The target is the HTH-type transcriptional regulator / antitoxin HigA, from the Bacteroidota/Chlorobiota group.

Target sequence: MEALRYTVIKSKAQYDSYCALLEEILFSDRSAEREDEVELLTLLIGHYDAQQRESISEDPVTLIKALMQGHGLSQNDLAAIVNRSKGYVSEILNRKKALPKDVIRILSAHFKISQEALNRPYGLTMG

Starting nanobody, numbered sequentially along the chain: QVQLVESGGGLVQPGRSLRLSCAASGYTFNVPILAWYRQAPGKQRELVASILSSGRTMYADSVKGRFTISRDNGKNTVYLQMNSLKPEDTAVYYCNVNYRGYWGQGTQVTVSS

Co-folded model of the target and the binder:
């Protein structure tokens, strides 16, 4: 079996090389055959980008913690964003309370992520 | 259905600047690539600049260092800042989603003394 020319992107180095190749093709003298190649590279690069935005966590609480860390936000900052007490936010982050719909909408708008990513099912703990 | 509207073109003297805008409606900028193309009279449409969902940018050699593409996902808008304009930049400028598919009406840029 011959090796695939392109594979799903699994590393930053592979991502960088695919972006460089896409740039080379897009701005070179190109034939119709390379249009399919551009489309495939665009799909693979876009898939990696989407995973980086949401793939730190498949569950909403881990995603929110990652977004807080990436934006330098404290629990007090998050409480202000969602118009709730720090204690309420703490219970969400410790998985003692579920995310209500209004909080999902606010966070989706604030962080520019899908409501679906914040509405995925996840387990609550007793603690 | 994405619908694209370009604006910001005009008549300017060489060496001046313009900022083009492209507003999108319909499902929005969760797309992998946004681009600006241009078409001069009697020429084929050519890619000028593109921007990935990561923010990574790519430019034609003829505009590197002079043009800057950017995106504002909150306003559902992509921009092209064009500095140090030359007569050779005269064209109709179009924005485009995913390197293919949807084209707007374009905005005319004319660089002339």
């Amino acid at each position: 079996m011959e090796a695939l020319r392109y594979t799903v992107i699994k590393s930053k180095a592979q991502y960088d090389s695919y972006c460089a190749l896409l740039e080379e093709i897009l701005f070179s003298d190109r034939s119709a055959e390379r249009e399919d190649e551009v489309e495939l590279l665009t799909l693979l690069i876009g898939h990696y980008d989407a995973q980086q935005r949401e793939s730190i966590s498949e569950d909403p609480v881990t995603l929110i913690k990652a977004l807080m860390q990436g934006h330098g936000l404290s629990q007090n900052d998050l409480a202000a964003i969602v118009n709730r007490s720090k204690g309420y936010v703490s219970e969400i982050l410790n998985r003692k309370k579920a995310l209500p719909k209004d909080v999902i909408r606010i966070l989706s708008a604030h962080f520019k992520i899908s409501q679906e990513a914040l509405n995925r099912p996840y387990g609550l703990t007793m603690g | 259905q994405v619908q694209l509207v370009e604006s910001g073109g005009g008549l300017v003297q060489p060496g001046r600047s313009l900022r083009l805008s492209c507003a999108a409606s319909g499902y929005t900028f969760n797309v992998p690539i946004l681009a600006w193309y241009r078409q001069a009279p009697g020429k084929q449409r050519e890619l000028v600049a593109s921007i990935l969902s990561s923010g990574r940018t790519m430019y034609a050699d003829s505009v590197k260092g002079r043009f800057t593409i950017s995106r504002d996902n909150g306003k559902n808008t992509v921009y092209l800042q064009m500095n140090s304009l030359k007569p050779e930049d005269t064209a109709v400028y179009y924005c485009n989603v995913n390197y293919r598919g949807y084209w707007g009406q374009g905005t005319q840029v004319t660089v002339s003394s």

All structures here, and all verdicts on binding, are computed rather than measured.

Problem: With the starting nanobody as parent, predict the direction in which Leu52Gly, in CDR2, shifts affinity.

Solution: Downward; affinity likely drops. Leu52 lightly brushes the target's Tyr15, Cys19, Leu22, Ile45 and Asp49, and with glycine no reliable binding mode emerges. The leucine may fill space that helps seat the loop.

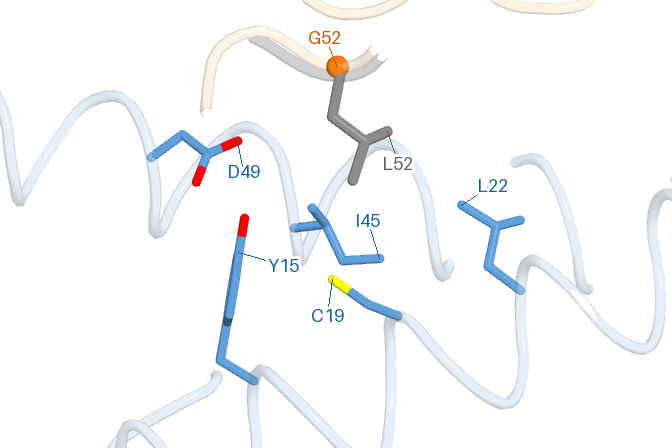
Leu52Gly near the target's Tyr15, Cys19, Leu22, Ile45 and Asp49, with the old side chain gray, the new residue orange and target residues blue. Throughout, dashed lines are the polar contacts of just the one model drawn; only those that persist from model to model count as bonds in the text.

Problem: Is Ser54Gly, in CDR2, a neutral change as far as binding goes?

Solution: No, it is predicted to be beneficial. Serine's hydrogen bond to the target's Tyr15 disappears, but the backbone bond to Asp49 survives, and the binder's Ser53 now rests against that aspartate. Glycine's flexibility may let the loop settle closer. This variant becomes the parent.

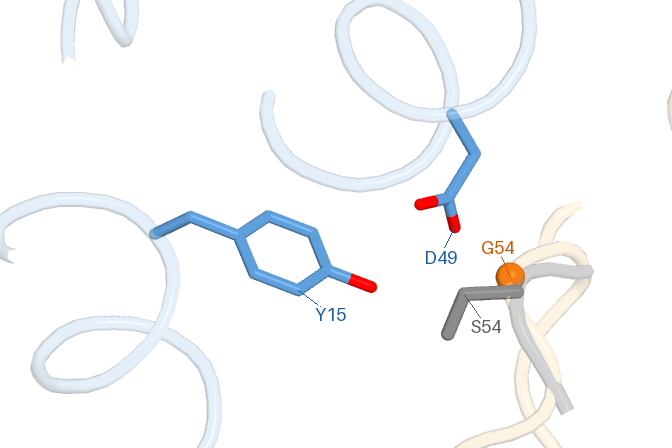
Ser54Gly beside the target's Tyr15 and Asp49.

Problem: Would the CDR2 variant Arg56Met be preferred over the parent for engaging the target?

Solution: No, the parent is predicted to bind far better. Arg56 lies against the target's Cys19, whereas the methionine variant cannot be placed with confidence. Arginine also formed a salt bridge to the target's Asp16 in the starting design, so losing its polar tip may be the cost.

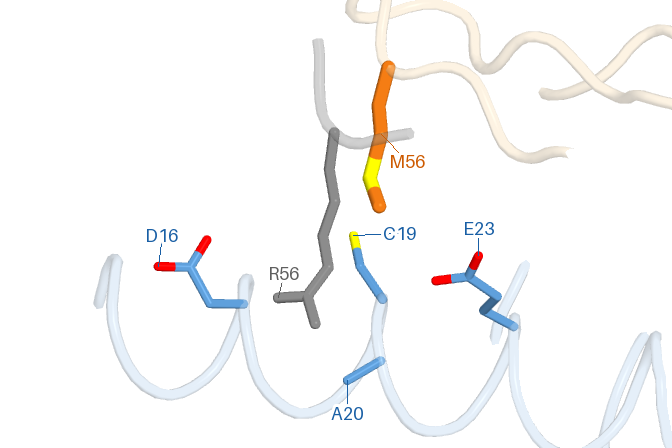
Arg56Met with the target's Asp16, Cys19, Ala20 and Glu23.

Problem: Does Ser53Ala, in CDR2, improve binding?

Solution: No, modelled binding gets worse. Ser53 hydrogen-bonds to the target's Asp49; alanine, lacking the hydroxyl, only grazes it. The bond from the binder's Asn30 to the target's Arg53 also goes. This charged patch seems to need a suitable polar partner.

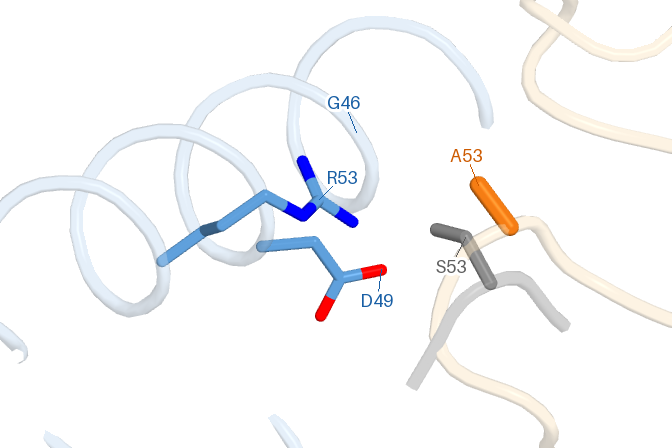
Ser53Ala facing the target's Gly46, Asp49 and Arg53.

Problem: Which direction does affinity move with Met58Arg, in CDR2?

Solution: Downward, by prediction. Met58 lies across the target's Leu22, Glu23 and Phe27. Arginine loses Leu22 and forms no salt bridge with Glu23. The nanobody shifts, gaining contacts through its Ser50 and Leu52 but loosening its hold on the target's Asp49. This largely hydrophobic site probably suits methionine better.

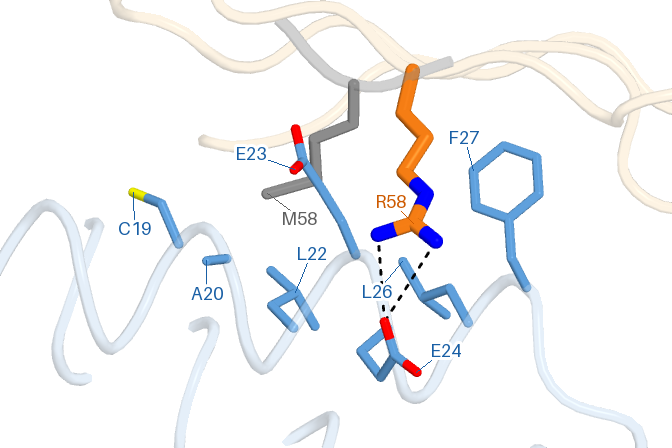
Met58Arg near the target's Leu22, Glu23 and Phe27.

Problem: How would binding shift if the binder took on Ser53Ile, in CDR2?

Solution: It would likely weaken sharply. Serine's hydrogen bond to the target's Asp49 is no longer possible, and no dependable complex is found. A branched hydrocarbon is plausibly a poor neighbour for that carboxylate.

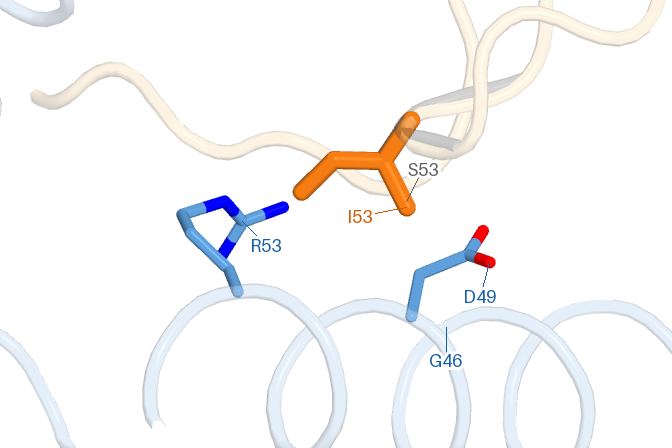
Ser53Ile beside the target's Gly46, Asp49 and Arg53.

Problem: Predict the direction in which Leu52Ile, in CDR2, shifts affinity.

Solution: Downward; affinity likely drops steeply. In this parent Leu52 sits against the target's Cys19, while the isoleucine variant has no convincing placement. The two residues are equally large, so shape may matter: isoleucine branches closer to the backbone.

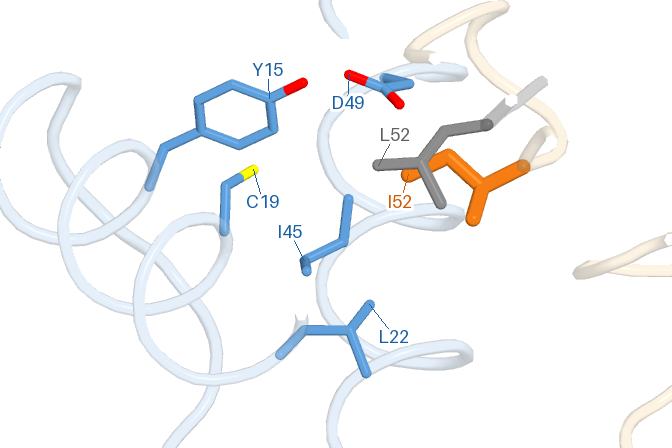
Leu52Ile among the target's Tyr15, Cys19, Leu22, Ile45 and Asp49.

Problem: Is Arg56Ile, in CDR2, a neutral change for binding?

Solution: No, it is predicted to be highly detrimental. Arginine's contact with the target's Cys19 gives way to an uncertain binding mode. Like methionine, isoleucine offers nothing polar to the acidic target residues nearby, which may explain both results.

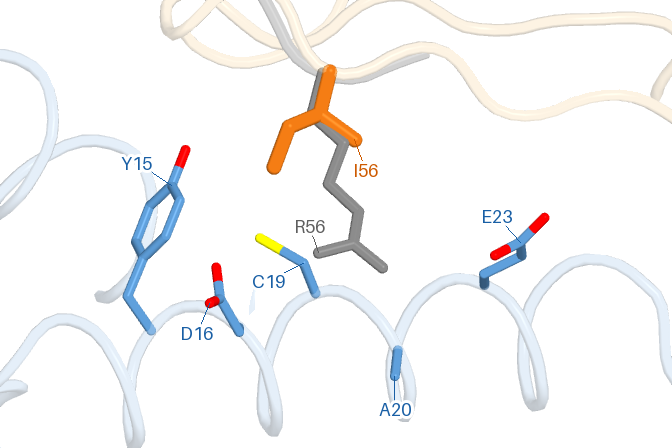
Arg56Ile near the target's Asp16, Cys19 and Glu23.

Problem: Would the CDR2 variant Ser53Asn be preferred over the parent?

Solution: No, the parent is expected to bind far better. Asparagine could in principle replace serine's hydrogen bond to the target's Asp49, yet the variant finds no trustworthy fit. Polarity alone appears insufficient; reach and geometry probably count too.

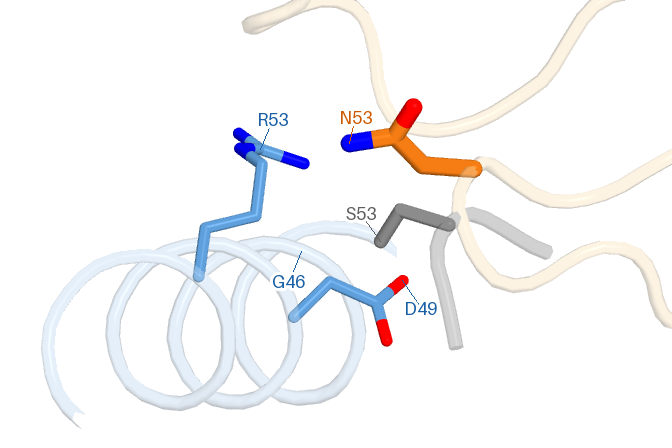
Ser53Asn facing the target's Gly46, Asp49 and Arg53.

Problem: Does Tyr27Ser, in CDR1, improve binding?

Solution: No, it is predicted to be roughly neutral. Tyr27 leans on the target's His71, while serine makes no lasting contact. The binder's Asn30, Ser53 and Met58 each lose an interaction too, so the contacts do not explain the tolerance. The parent is retained.

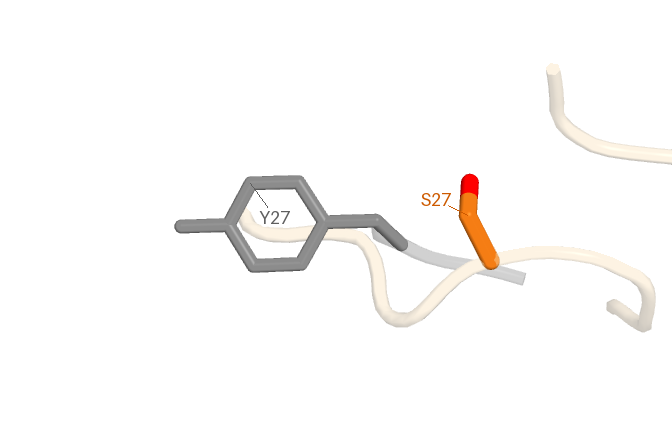
Tyr27Ser, with no target residue close enough to be drawn.

Problem: Which direction does affinity move with Ser53Glu, in CDR2?

Solution: Upward, in the model. Glutamate gives up serine's hydrogen bond to the target's Asp49 but still lies against it, and forms a salt bridge with the target's Arg53. The binder's Asn98 gains contact with the target's Thr42, while its Asn30, Pro32 and Met58 each lose an interaction. The charge pair, unavailable to alanine, isoleucine or asparagine, probably outweighs those losses. This variant becomes the parent.

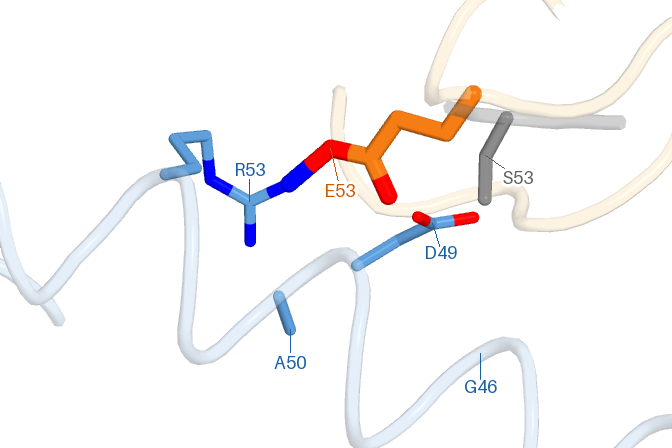
Ser53Glu with the target's Gly46, Asp49, Ala50 and Arg53.

Problem: How would binding shift if the binder took on Arg56Tyr, in CDR2?

Solution: It would probably not shift. In this parent Arg56 touches the target's Cys19 and forms a salt bridge with Asp16. Tyrosine keeps Cys19 and hydrogen-bonds to Glu23 instead, while the binder's Met58 picks up the target's Leu26 and Phe27. One polar anchor seems to substitute for another. The parent stays.

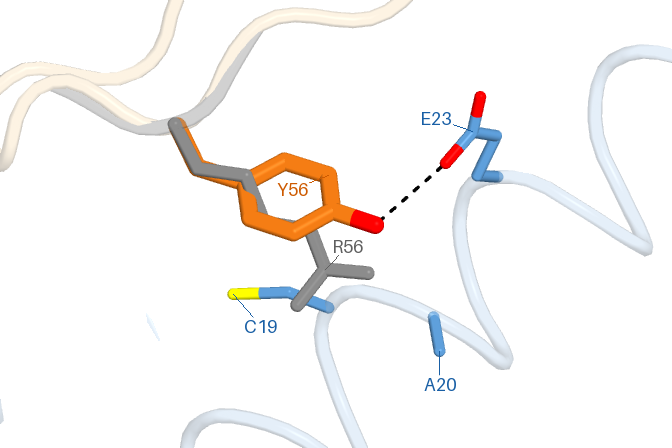
Arg56Tyr beside the target's Cys19, Ala20 and Glu23.

Problem: Predict the direction in which Arg56Leu, in CDR2, shifts affinity.

Solution: Downward; affinity likely falls a long way. Leucine keeps the target's Cys19 but cannot pair with Asp16. The nanobody moves, and although its Leu52 reaches the target's Leu22, its Glu53 salt bridge and its Pro32 and Asn98 contacts are lost. Hydrophobic contact alone again appears inadequate here.

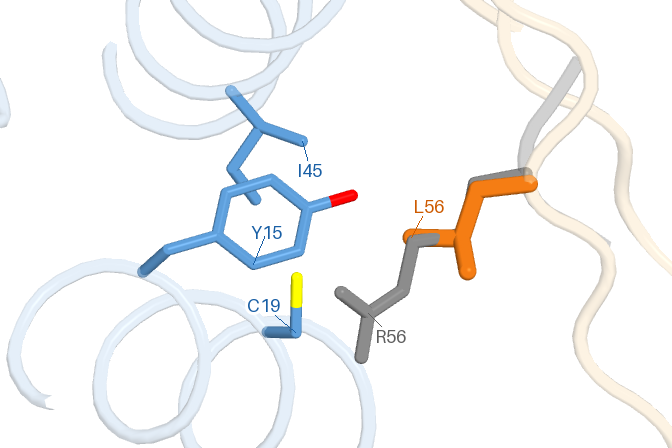
Arg56Leu near the target's Tyr15, Cys19 and Ile45.

Problem: Is Tyr59Glu, in CDR2, a neutral change for binding?

Solution: No, it is predicted to be very detrimental. Tyr59 only skims the target's Glu23 and Phe27; glutamate skims just Phe27, and the nanobody is repositioned. Such faint contacts hardly explain the drop, though repulsion from Glu23 could contribute.

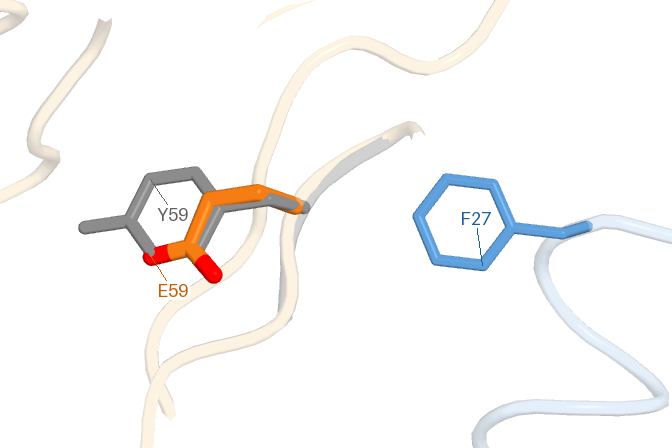
Tyr59Glu beside the target's Phe27.

Problem: Would the CDR3 variant Asn98Lys be preferred over the parent?

Solution: No, the parent is predicted to bind much better. Asn98 rests on the target's Thr42, whereas lysine just reaches Leu26 in a displaced complex. New contacts appear, including a salt bridge from the binder's Lys64 to the target's Glu23, but those from its Glu53 and Arg56 break. Lysine may be too long or too charged for this spot.

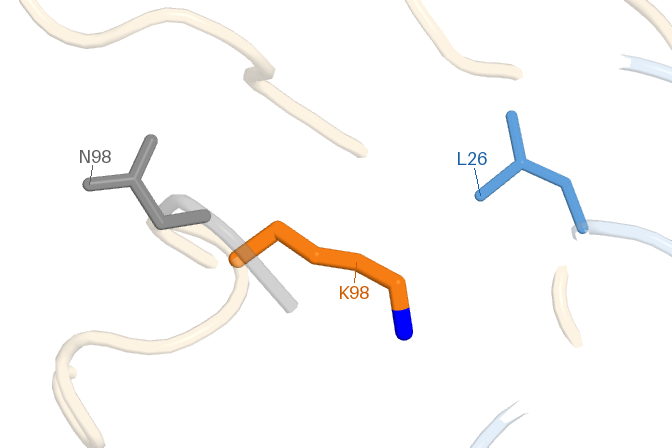
Asn98Lys near the target's Leu26.

Problem: Does Leu52Ile, in CDR2, improve binding now that the parent carries Glu53?

Solution: No, predicted binding is far worse. Leu52 makes only glancing contact with the target's Tyr15, Cys19, Ile45 and Asp49, yet isoleucine again leaves the binding mode unresolved. Leucine may matter for the loop's shape more than its contacts suggest.

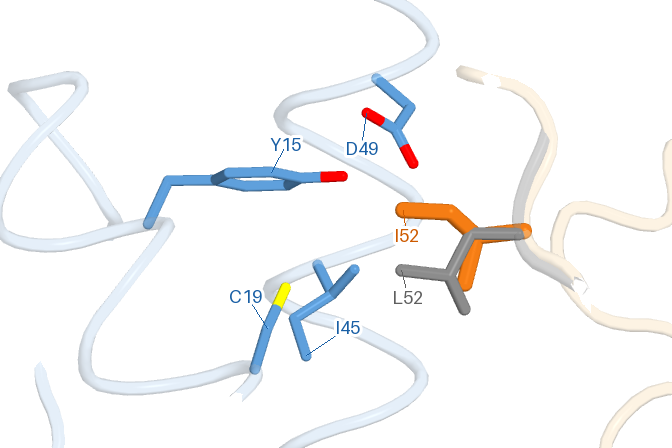
Leu52Ile with the target's Tyr15, Cys19, Ile45 and Asp49.

Problem: Which direction does affinity move with Pro32Ile, in CDR1?

Solution: Downward, as computed. Pro32 sits against the target's Gly46. Isoleucine adds Thr42 and Leu43, and the binder's Leu52 meets the target's Ile45 as the nanobody shifts. The added contacts do not account for the decline; proline's compact, rigid ring may simply seat the loop better.

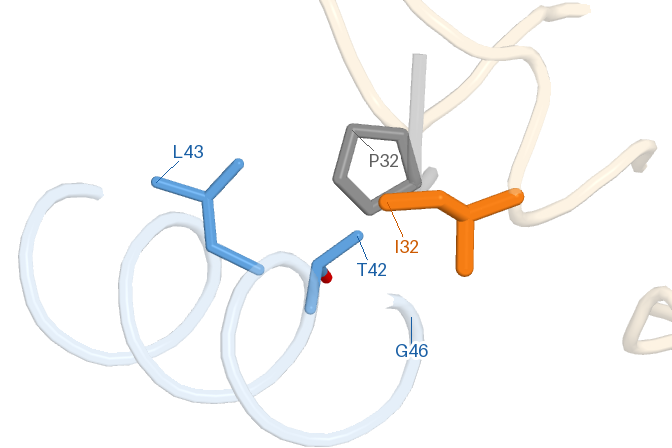
Pro32Ile against the target's Thr42, Leu43 and Gly46.

Problem: How would binding shift if the binder took on Ile33Val, in CDR1?

Solution: It would probably strengthen. Ile33 presses on the target's Thr42, while the shorter valine scarcely meets it. The lighter contact does not itself explain the gain, although trimming a carbon may relieve crowding. The mutation is kept.

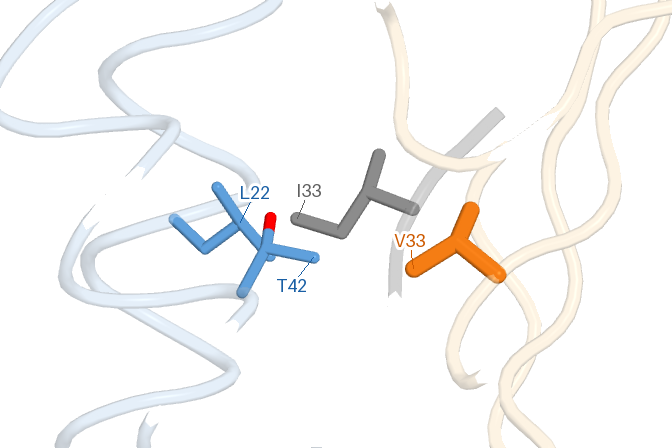
Ile33Val near the target's Leu22 and Thr42.

The best design is Ile33Val + Ser53Glu + Ser54Gly. It is predicted to bind far better than the starting nanobody, with moderate confidence in the modelled interface.

Final sequence: QVQLVESGGGLVQPGRSLRLSCAASGYTFNVPVLAWYRQAPGKQRELVASILEGGRTMYADSVKGRFTISRDNGKNTVYLQMNSLKPEDTAVYYCNVNYRGYWGQGTQVTVSS

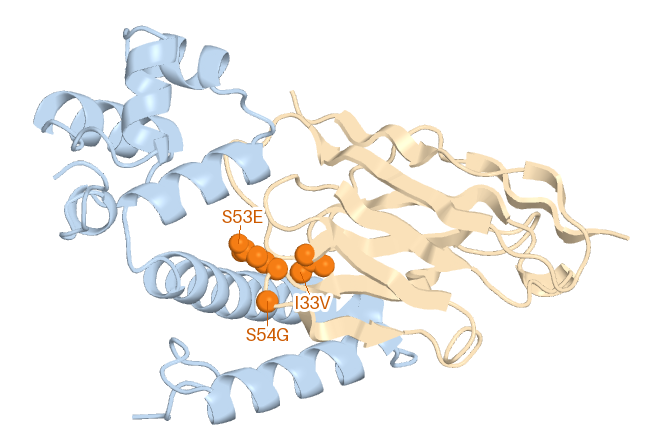
The whole final complex, with the target pale blue, the binder pale orange and the side chains that differ from the start as orange spheres.

For this largely helical target surface, the predictions favor hydrophobic contact flanked by polar anchors. In CDR2, they favor Glu53 to pair with the target's Arg53, Gly54 to offer its backbone to Asp49, and a long, polar-tipped residue at 56: arginine for the target's Asp16, or tyrosine for Glu23. The binder's Met58 covers the target's Cys19, Leu22 and Glu23, and Leu52 and Tyr59 are worth keeping despite their light contacts. Compact side chains are favored along the helix bearing the target's Thr42 and Gly46, namely the binder's Pro32, Val33 and Asn98.

Other modelled contacts were not tested by mutation. Framework Leu47 and Ala60 meet the target's Phe27, and Leu47 also meets Leu26. In CDR3, Tyr99 covers the target's Leu22, Leu26 and Val38, and Arg100 pairs with Glu39. The backbone of the binder's Thr28 bonds to the target's His71.

The predictions disfavor purely hydrophobic residues at binder position 56; alanine, isoleucine or asparagine at 53; glycine or isoleucine at 52; isoleucine at 32; and the charges tried at 58, 59 and 98.